# Interface edits in a nanobody designed against a DUF982 protein

The target was a DUF982 domain-containing protein from the Rhizobium/Agrobacterium group.

Target sequence: MKRDTLRLFPAVTLVMEGAGEYRRIDSVQSATKTLLEHWPIEDGEEYLSAIKVCLDAMMGTVHPSAAREALIKAAAEAGVSVMQ

Starting nanobody, numbered sequentially along the chain: QVQLVESGGGLVQPGGSLRLSCAASGFTFEKYEVHLLGWFRQAPGQGLEAVAAIFLKIGFPYYADSVKGRFTISRDNSKNTLYLQMNSLRAEDTAVYYCAAMAFSKGDDPDMYGYWGQGTLVTVSS

Co-folded model of the target and the binder:
């Protein structure tokens, strides 16, 4: 069984100091990849919650917008600026 | 070719224990950009549920609330094998259990590749 479907949400732009200048995130998969590959912390409460929400969103048990909101909370926790 | 093969399922009485194994071939957990190794289950008439997972970047395993304290996920990199120790089994744990490995492509591409086993049936019945 293969699972390779993107789950889109309205884009969020993060200012990622360690990974480059800006990162535009518009899917559960890109949010998950960013949290696992480019995040400045590894043990924040909101960080771990966002990873859990992203797993649930990839499985289809929560809406992709929940992953977007969790990403924004994790960004605030980690001091990652969110552009508007 | 990448394959995951589950084993260790069977019939067990409530309160019993089983250990599931997932042998990987065609890749190693350390060579691919694998970010998640996990166990998922599907009970009759239900959707797929994440049971336990190891996120290779972070130090904490994930467990569904319904299995915390009863199940333990682990891996043995020398055998390229993922395990699920299931203790204090209940009838509600009856399901087909799947092993999965999820990887992202390199670079900025958000594509994700999931590799899944064929499943192993666990039946908990008195």
């Amino acid at each position: 069984m293969k699972r390779d479907t993107l789950r889109l949400f309205p884009a969020v732009t993060l200012v990622m100091e360690g990974a480059g200048e800006y990162r535009r995130i518009d899917s559960v998969q890109s949010a998950t990849k960013t949290l696992l590959e480019h995040w400045p912390i590894e043990d924040g409460e909101e960080y771990l919650s966002a990873i859990k929400v992203c797993l649930d969103a990839m499985m289809g048990t929560v809406h992709p917008s929940a992953a977007r909101e969790a990403l924004i909370k994790a960004a605030a926790e980690a001091g990652v600026s969110v552009m508007q | 070719q990448v394959q995951l093969v589950e084993s260790g399922g069977g019939l067990v009485q409530p309160g019993g224990s089983l250990r599931l194994s997932c042998a990987a071939s065609g890749f190693t957990f350390e060579k691919y950009e694998v970010h998640l190794l996990g166990w998922f289950r599907q009970a009759p008439g239900q959707g797929l549920e994440a049971v336990a997972a190891i996120f290779l970047k972070i130090g904490f395993p994930y467990y569904a609330d319904s299995v915390k304290g009863r199940f333990t996920i682990s891996r043995d990199n020398s055998k390229n094998t993922l395990y699920l120790q299931m203790n204090s089994l209940r009838a509600e744990d009856t399901a087909v259990y799947y092993c999965a490995a999820m990887a992202f492509s390199k670079g900025d591409d958000p594509d994700m590749y999931g590799y899944w086993g064929q499943g192993t049936l666990v039946t908990v019945s008195s």

Every structure and binding outcome described here came from computed predictions, not from measurement.

## 1. Ile58Met

Ile58Met, in the binder's CDR2, scored below the starting design, which remained the incumbent. Ile58 had rested against target Tyr47, whereas the methionine mutant could not be placed reliably on the target. Both side chains are hydrophobic, so the result suggested that the compact, branched shape of isoleucine mattered here.

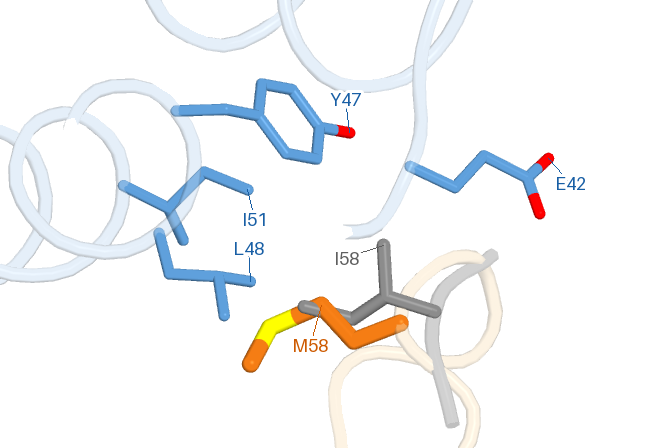
Ile58Met laid onto the earlier design's pose, with the old side chain gray, the new one orange and target Glu42, Tyr47, Leu48 and Ile51 blue. Only one of the repeated predictions is pictured each time, with dashes for its possible hydrogen bonds; some don't hold up in repeat predictions, and the text doesn't count them.

## 2. Leu36Phe, Gly107Ile and Gly114His

Combining Leu36Phe in CDR1 with Gly107Ile and Gly114His in CDR3 gave a predicted loss. In the incumbent, binder Leu36 grazed target Leu55, Gly107 made a backbone hydrogen bond to target Lys33, and Gly114 had no consistent partner. The mutant had no dependable binding pose. All three edits added bulk, making crowding plausible, but none could be blamed individually.

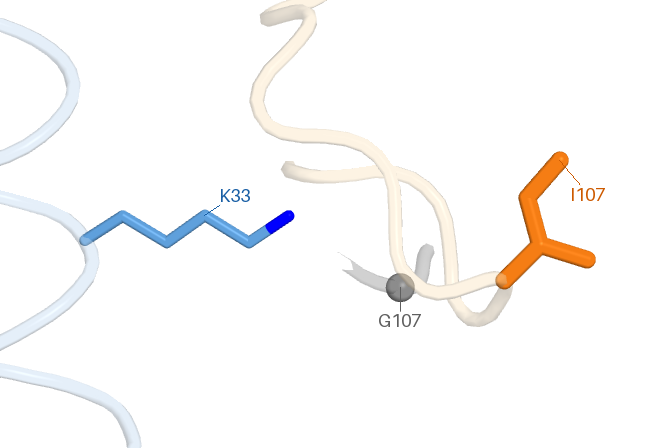
Gly107Ile superimposed on the earlier design's pose, beside target Lys33.

## 3. Ser105Ala

The CDR3 edit Ser105Ala scored about level with the incumbent and was not retained. Alanine made the same backbone hydrogen bond to target Lys33 as serine. A main-chain bond does not require the serine hydroxyl, which probably explained why its removal was tolerated.

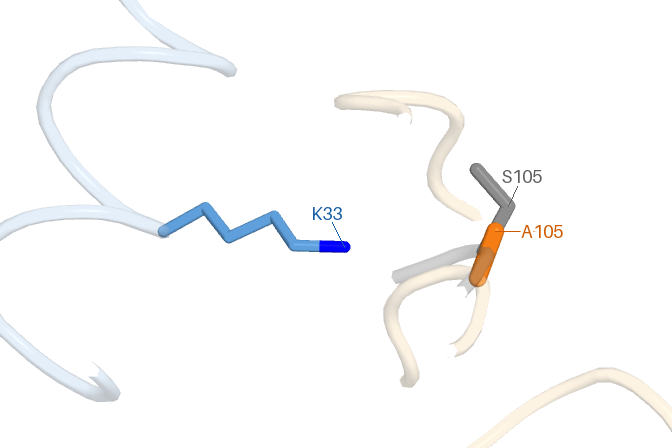
Ser105Ala next to target Lys33.

## 4. Leu36Tyr, Lys57Arg and Asp109Leu

A predicted loss followed Leu36Tyr, Lys57Arg and Asp109Leu, one edit in each CDR. Binder Leu36 had made only light contact with target Leu55, as had Lys57 with target Leu36, Glu37 and Glu42. Asp109 had formed a backbone hydrogen bond to target Lys33. Leucine may have suited that polar site poorly, but the mutant's placement was too uncertain to identify a cause.

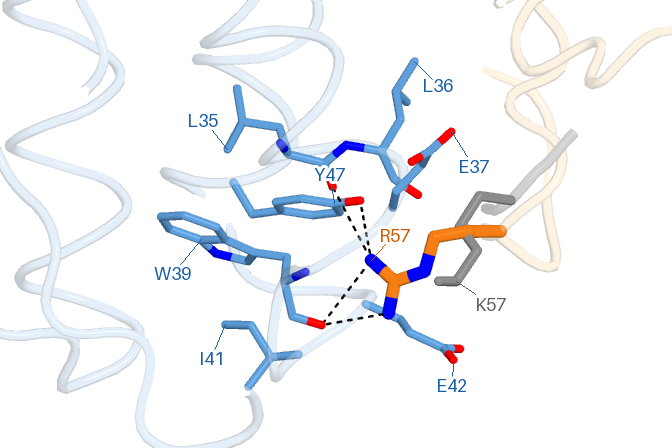
Lys57Arg among target residues including Leu36, Glu37 and Glu42.

## 5. Tyr62Asp, Asp109Gln and Pro110Val

The mutant carrying Tyr62Asp, Asp109Gln and Pro110Val scored below the incumbent. In CDR2, Tyr62 had lain against target Lys52 and Leu55, while in CDR3, Asp109 had bonded to target Lys33 and Pro110 had met target Ser30. No reliable complex emerged. Losing the aromatic surface of tyrosine or the backbone restraint of proline could each have contributed.

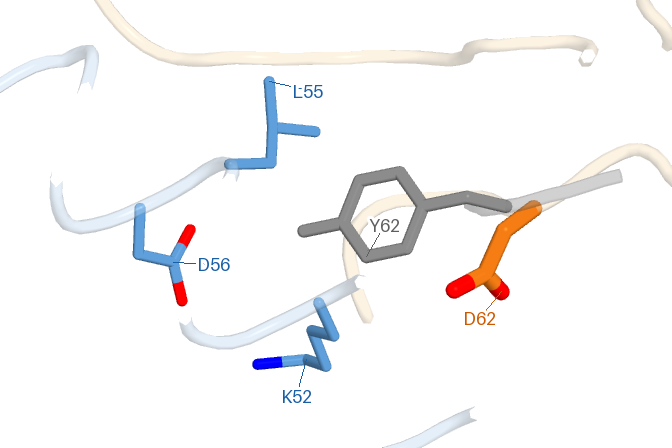
Tyr62Asp laid onto the earlier design's pose, with target Lys52, Leu55 and Asp56.

## 6. Phe60Trp, Phe104Met and Ser105Gly

Phe60Trp, Phe104Met and Ser105Gly together produced a predicted loss. Phe60 in CDR2 had contacted target Leu48, and Phe104 in CDR3 had covered target Thr32 and Lys33, next to the backbone bond from Ser105. The edits enlarged one ring, removed another and probably loosened the loop. Their effects could not be separated, and the new pose was uncertain.

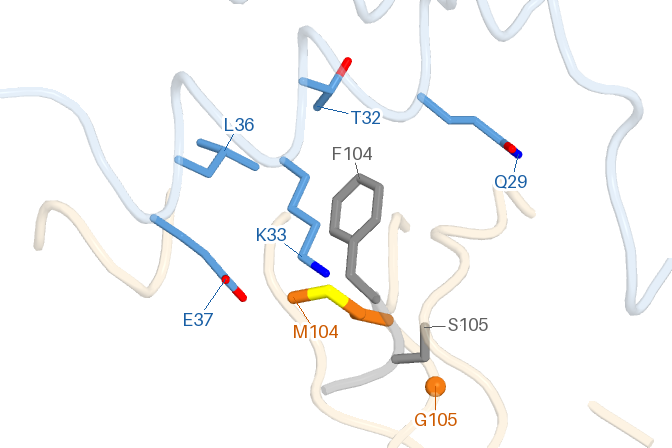
Phe104Met and Ser105Gly near target Gln29, Thr32 and Lys33.

## 7. Phe104Ser

On its own, Phe104Ser scored below the incumbent. The phenyl ring had lain across target Thr32 and Lys33, and without it the binder had no well-defined position on the target. Threonine and lysine both offer nonpolar carbon surface despite their polar groups, and serine was probably too small and polar to cover it.

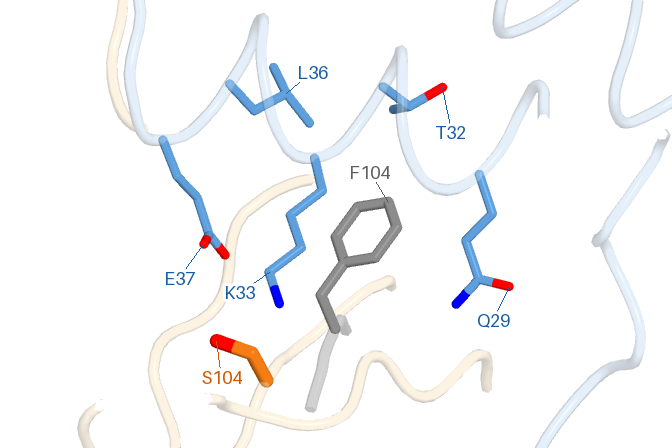
Phe104Ser with target Gln29, Thr32, Lys33, Leu36 and Glu37.

## 8. Pro61Leu

Pro61Leu in CDR2 brought a predicted gain, and this mutant became the incumbent. Neither proline nor leucine touched the target consistently, but neighboring Phe60 added a contact with target Lys52. The benefit therefore appeared indirect. Releasing the proline's backbone constraint may have let the adjacent ring settle more fully against the target helix.

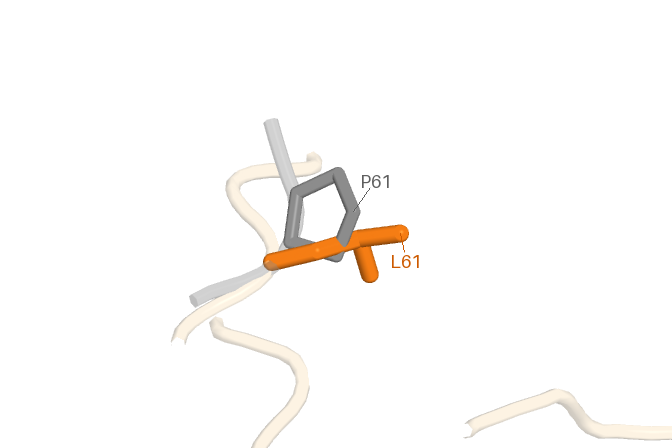
Pro61Leu, with no target residue near enough to be drawn.

## 9. Pro110Thr

Made on the new incumbent, Pro110Thr resulted in a predicted loss. Proline had sat against target Ser30, whereas threonine only brushed target Leu6. Binder Gly107 and Asp109 also lost their backbone hydrogen bonds to target Lys33, and Asp108 lost its salt bridge to target Arg23. The spread of these changes suggested that proline held this stretch of CDR3 in shape.

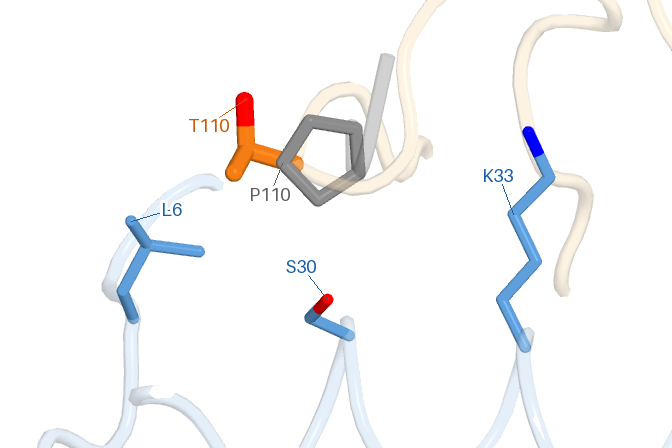
Pro110Thr alongside target Leu6, Ser30 and Lys33.

## 10. Ile58Ala

Ile58Ala scored far below the incumbent. Isoleucine had been in contact with target Glu42 and Tyr47, and the alanine mutant yielded no trustworthy pose. A lone methyl group probably could not fill the same space. Taken with the methionine mutant, this pointed to a need for both adequate bulk and a particular shape.

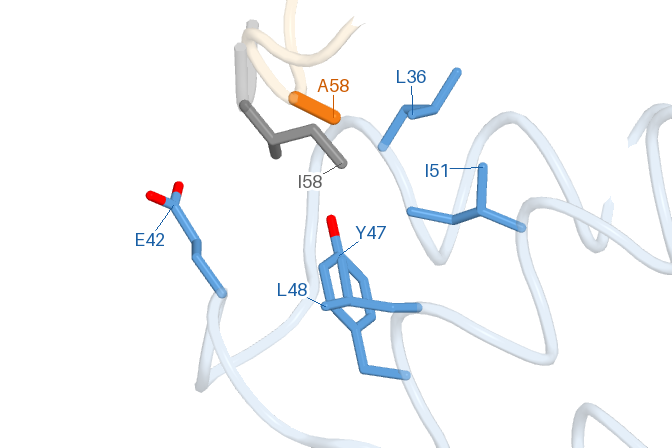
Ile58Ala with target Leu36, Glu42, Tyr47, Leu48 and Ile51.

## 11. Tyr62Lys, Phe104Ser and Gly107Gln

A large predicted loss accompanied Tyr62Lys, Phe104Ser and Gly107Gln. The edits removed one ring from target Lys52 and Leu55 and another from target Gln29, Thr32 and Lys33, and replaced a glycine bonded to that same Lys33. The new contacts could not be established. Phe104Ser had already been unfavorable alone, and a lysine near target Lys52 may have added repulsion.

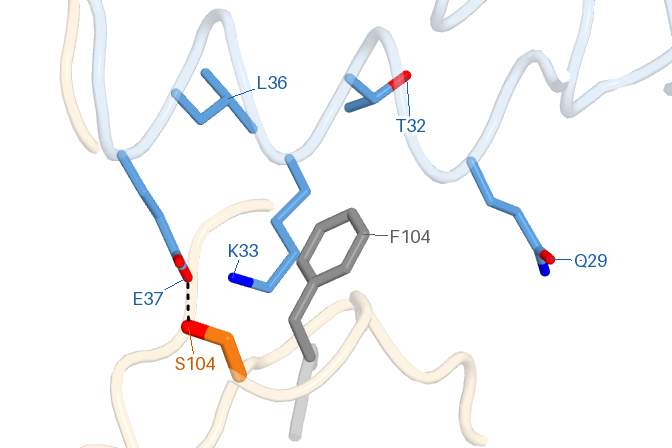
Phe104Ser in the triple mutant, near target Gln29, Thr32 and Lys33.

## 12. Phe55His, Phe60Trp and Phe104Asp

With Phe55His, Phe60Trp and Phe104Asp, the binder scored far below the incumbent. Phe55 in CDR2 had occupied a hydrophobic patch formed by target Leu36, Ile51 and Leu55. Phe60 had met target Leu48 and Lys52, and Phe104 the helix around target Thr32. The mutant could not be positioned with confidence. Histidine and aspartate are costlier to bury than phenylalanine, a likely contribution that was not isolated.

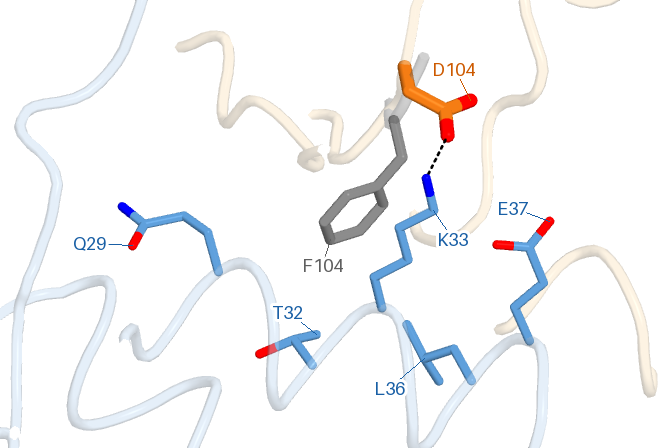
Phe104Asp beside target Gln29, Thr32, Lys33, Leu36 and Glu37.

## 13. Leu36Ile, Asp109Ser and Tyr115Phe

Leu36Ile, Asp109Ser and Tyr115Phe gave a large predicted gain, and all three were carried forward. Binder Leu36 had pressed against target Leu55, while isoleucine lightly touched target Leu36, Leu55 and Met58. Ser109 kept the backbone hydrogen bond to target Lys33. At the end of CDR3, Phe115 reached target Met1, where tyrosine had lacked a steady partner.

Unedited CDR3 residues also gained contacts. Met102 met target Met59, Asp111 lay against target Arg3, and Met112 formed a hydrogen bond with target Asp4 between their main chains. The loop seemed to have seated more closely, although no single edit could be credited.

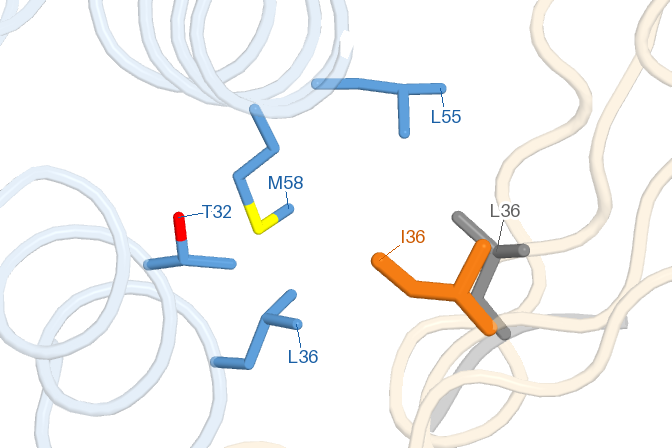
Binder edit Leu36Ile with target Thr32, Leu36, Leu55 and Met58.

## 14. Phe115Val

Phe115Val left the prediction essentially unchanged, so the incumbent kept phenylalanine. Valine gave up the contact with target Met1. Elsewhere, binder Phe60 exchanged target Lys52 for Ile51, Tyr62 reached target Asp56, and Asp65 formed a salt bridge with target Lys52. Target Glu37 lost its packing with binder His35 but also its unfavorable proximity to binder Glu33. These shifts may have offset one another.

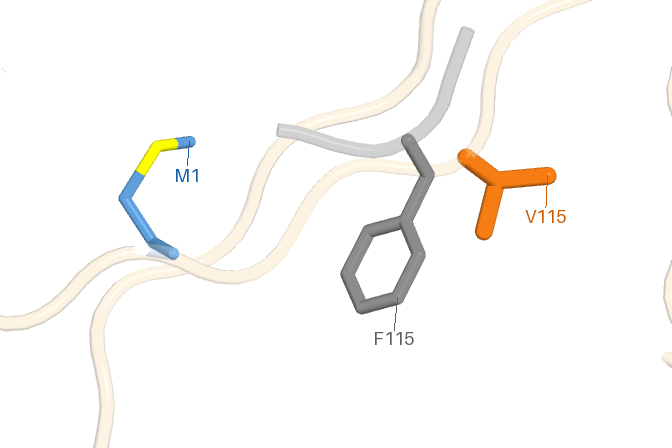
Phe115Val next to target Met1.

## 15. Lys106Asn, Pro110Asp and Asp111Leu

The CDR3 edits Lys106Asn, Pro110Asp and Asp111Leu jointly scored below the incumbent. Asn106 lost a marginal contact with target Lys33, while Asp110 still met target Ser30. Leu111 lay against target Arg3 and Leu6 but could not reproduce aspartate's salt bridge to the arginine. Backbone bonds from Ser105 to target Lys33 and from Met112 to target Asp4 also disappeared. The added nonpolar contacts, including Phe60 with target Ile51, apparently did not compensate.

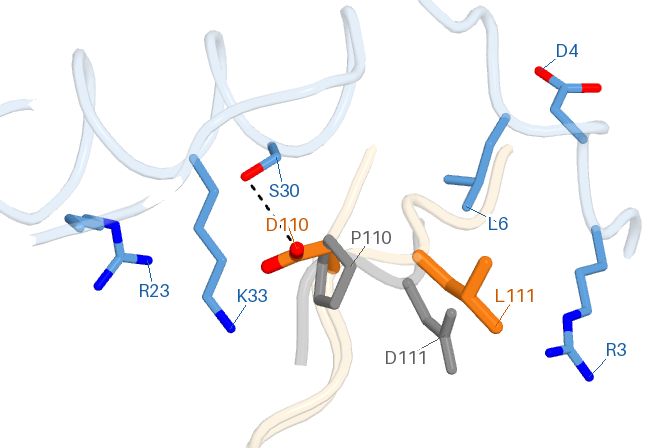
Pro110Asp and Asp111Leu near target Arg3, Asp4, Leu6 and Ser30.

## 16. Ile58Tyr, Asp111Gln and Phe115Gln

For Ile58Tyr, Asp111Gln and Phe115Gln, the predicted loss was large. Tyr58 kept contact with target Glu42 but not Tyr47. Neutral Gln111 lost the salt bridge to target Arg3 and only skimmed Asp4, and Gln115 no longer engaged target Met1. Binder His35 also stopped packing against target Leu36 and Glu37. The outcome probably reflected weakening at several separate sites.

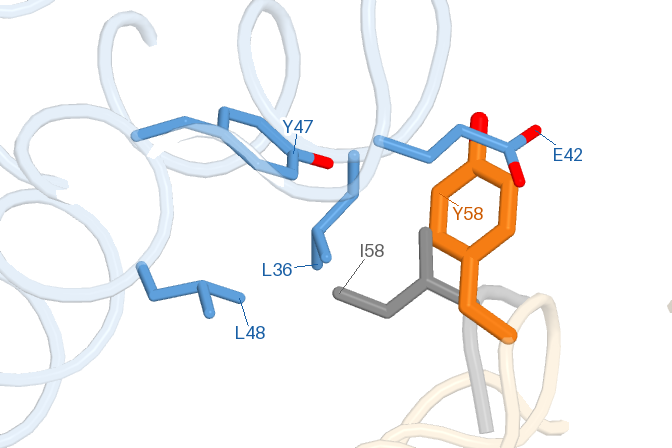
Ile58Tyr with target Leu36, Glu42, Tyr47 and Leu48.

## 17. Pro110Gln

Pro110Gln scored below the incumbent. Glutamine preserved the contact with target Ser30, yet Asp111 lost its packing and salt bridge with target Arg3, and Met112 lost its main-chain bond to target Asp4. As with threonine, neighboring residues were affected. This supported the inference that proline's value lay in restraining the loop more than in touching Ser30.

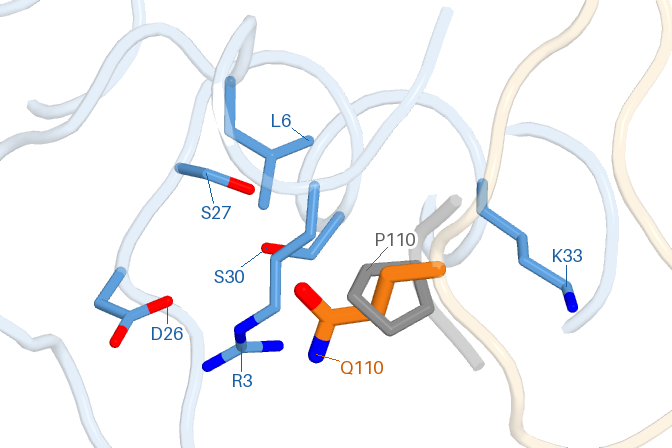
Pro110Gln among target residues including Arg3, Ser30 and Lys33.

## 18. Phe29Ser, Gly107Thr and Gly114Ser

The mutant with Phe29Ser, Gly107Thr and Gly114Ser scored above the incumbent and replaced it. Position 29 in CDR1 had no persistent target contact before or after, and Thr107 retained the backbone bond to target Lys33. Gly114 had bonded to the main chain of target Lys2, whereas Ser114 made backbone and side-chain hydrogen bonds to target Asp4. Tyr62 also gained contact with target Asp56. A hydroxyl pairs well with a carboxylate, making Ser114 a plausible contributor, though it was not tested alone.

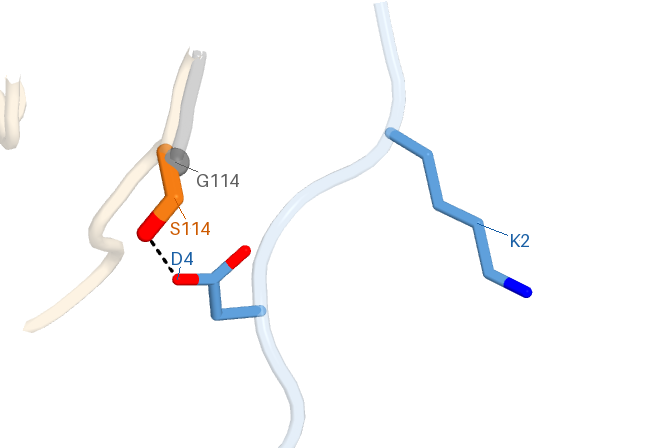
Gly114Ser beside target Lys2 and Asp4.

## The final design and what the predictions favored

Mutant 18 was the best design overall and scored far above the start, with a confidently predicted interface. It carried Phe29Ser, Leu36Ile, Pro61Leu, Gly107Thr, Asp109Ser, Gly114Ser and Tyr115Phe.

Final sequence: QVQLVESGGGLVQPGGSLRLSCAASGFTSEKYEVHILGWFRQAPGQGLEAVAAIFLKIGFLYYADSVKGRFTISRDNSKNTLYLQMNSLRAEDTAVYYCAAMAFSKTDSPDMYSFWGQGTLVTVSS

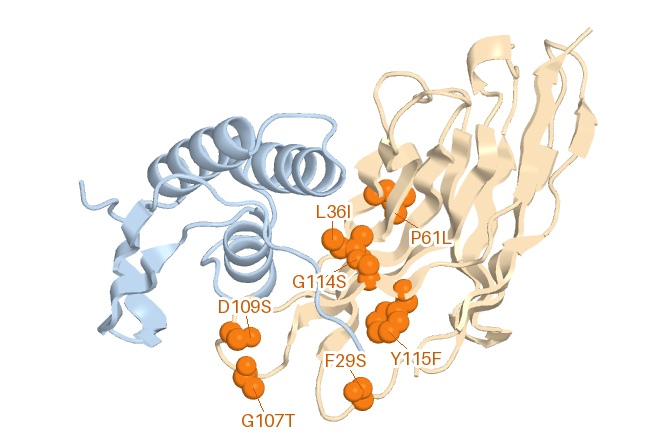
The final complex, with the target pale blue, the binder pale orange and side chains that differ from the start shown as orange spheres.

The predictions favored a binder that covered the target's helices with hydrophobic and aromatic side chains. In CDR2, this meant Phe55 on target Leu36, Ile51 and Leu55, branched Ile58 against target Tyr47, and Phe60 and Tyr62 along the helix from target Leu48 to Asp56, with leucine preferred to proline between them. Binder Phe40 and Met102 covered target Leu55 and Met59, and Phe104 lay over target Thr32 and Lys33. Of these contacts, only those at positions 58 and 104 were tested by single edits.

In CDR3, the favored arrangement combined Pro110 with backbone hydrogen bonds from positions 105, 107 and 109 to target Lys33, each of which accepted another small side chain. At the target's N terminus, it placed acidic Asp111 against Arg3, and the Met112 backbone and Ser114 against Asp4. Position 115 tolerated valine as well as phenylalanine. The predictions argued against shrinking or reshaping Ile58, making position 104 small and polar, or replacing Pro110. On the weaker evidence of combined edits, they also disfavored neutralizing Asp111, putting a large ring at binder position 36, or introducing a charge at position 62.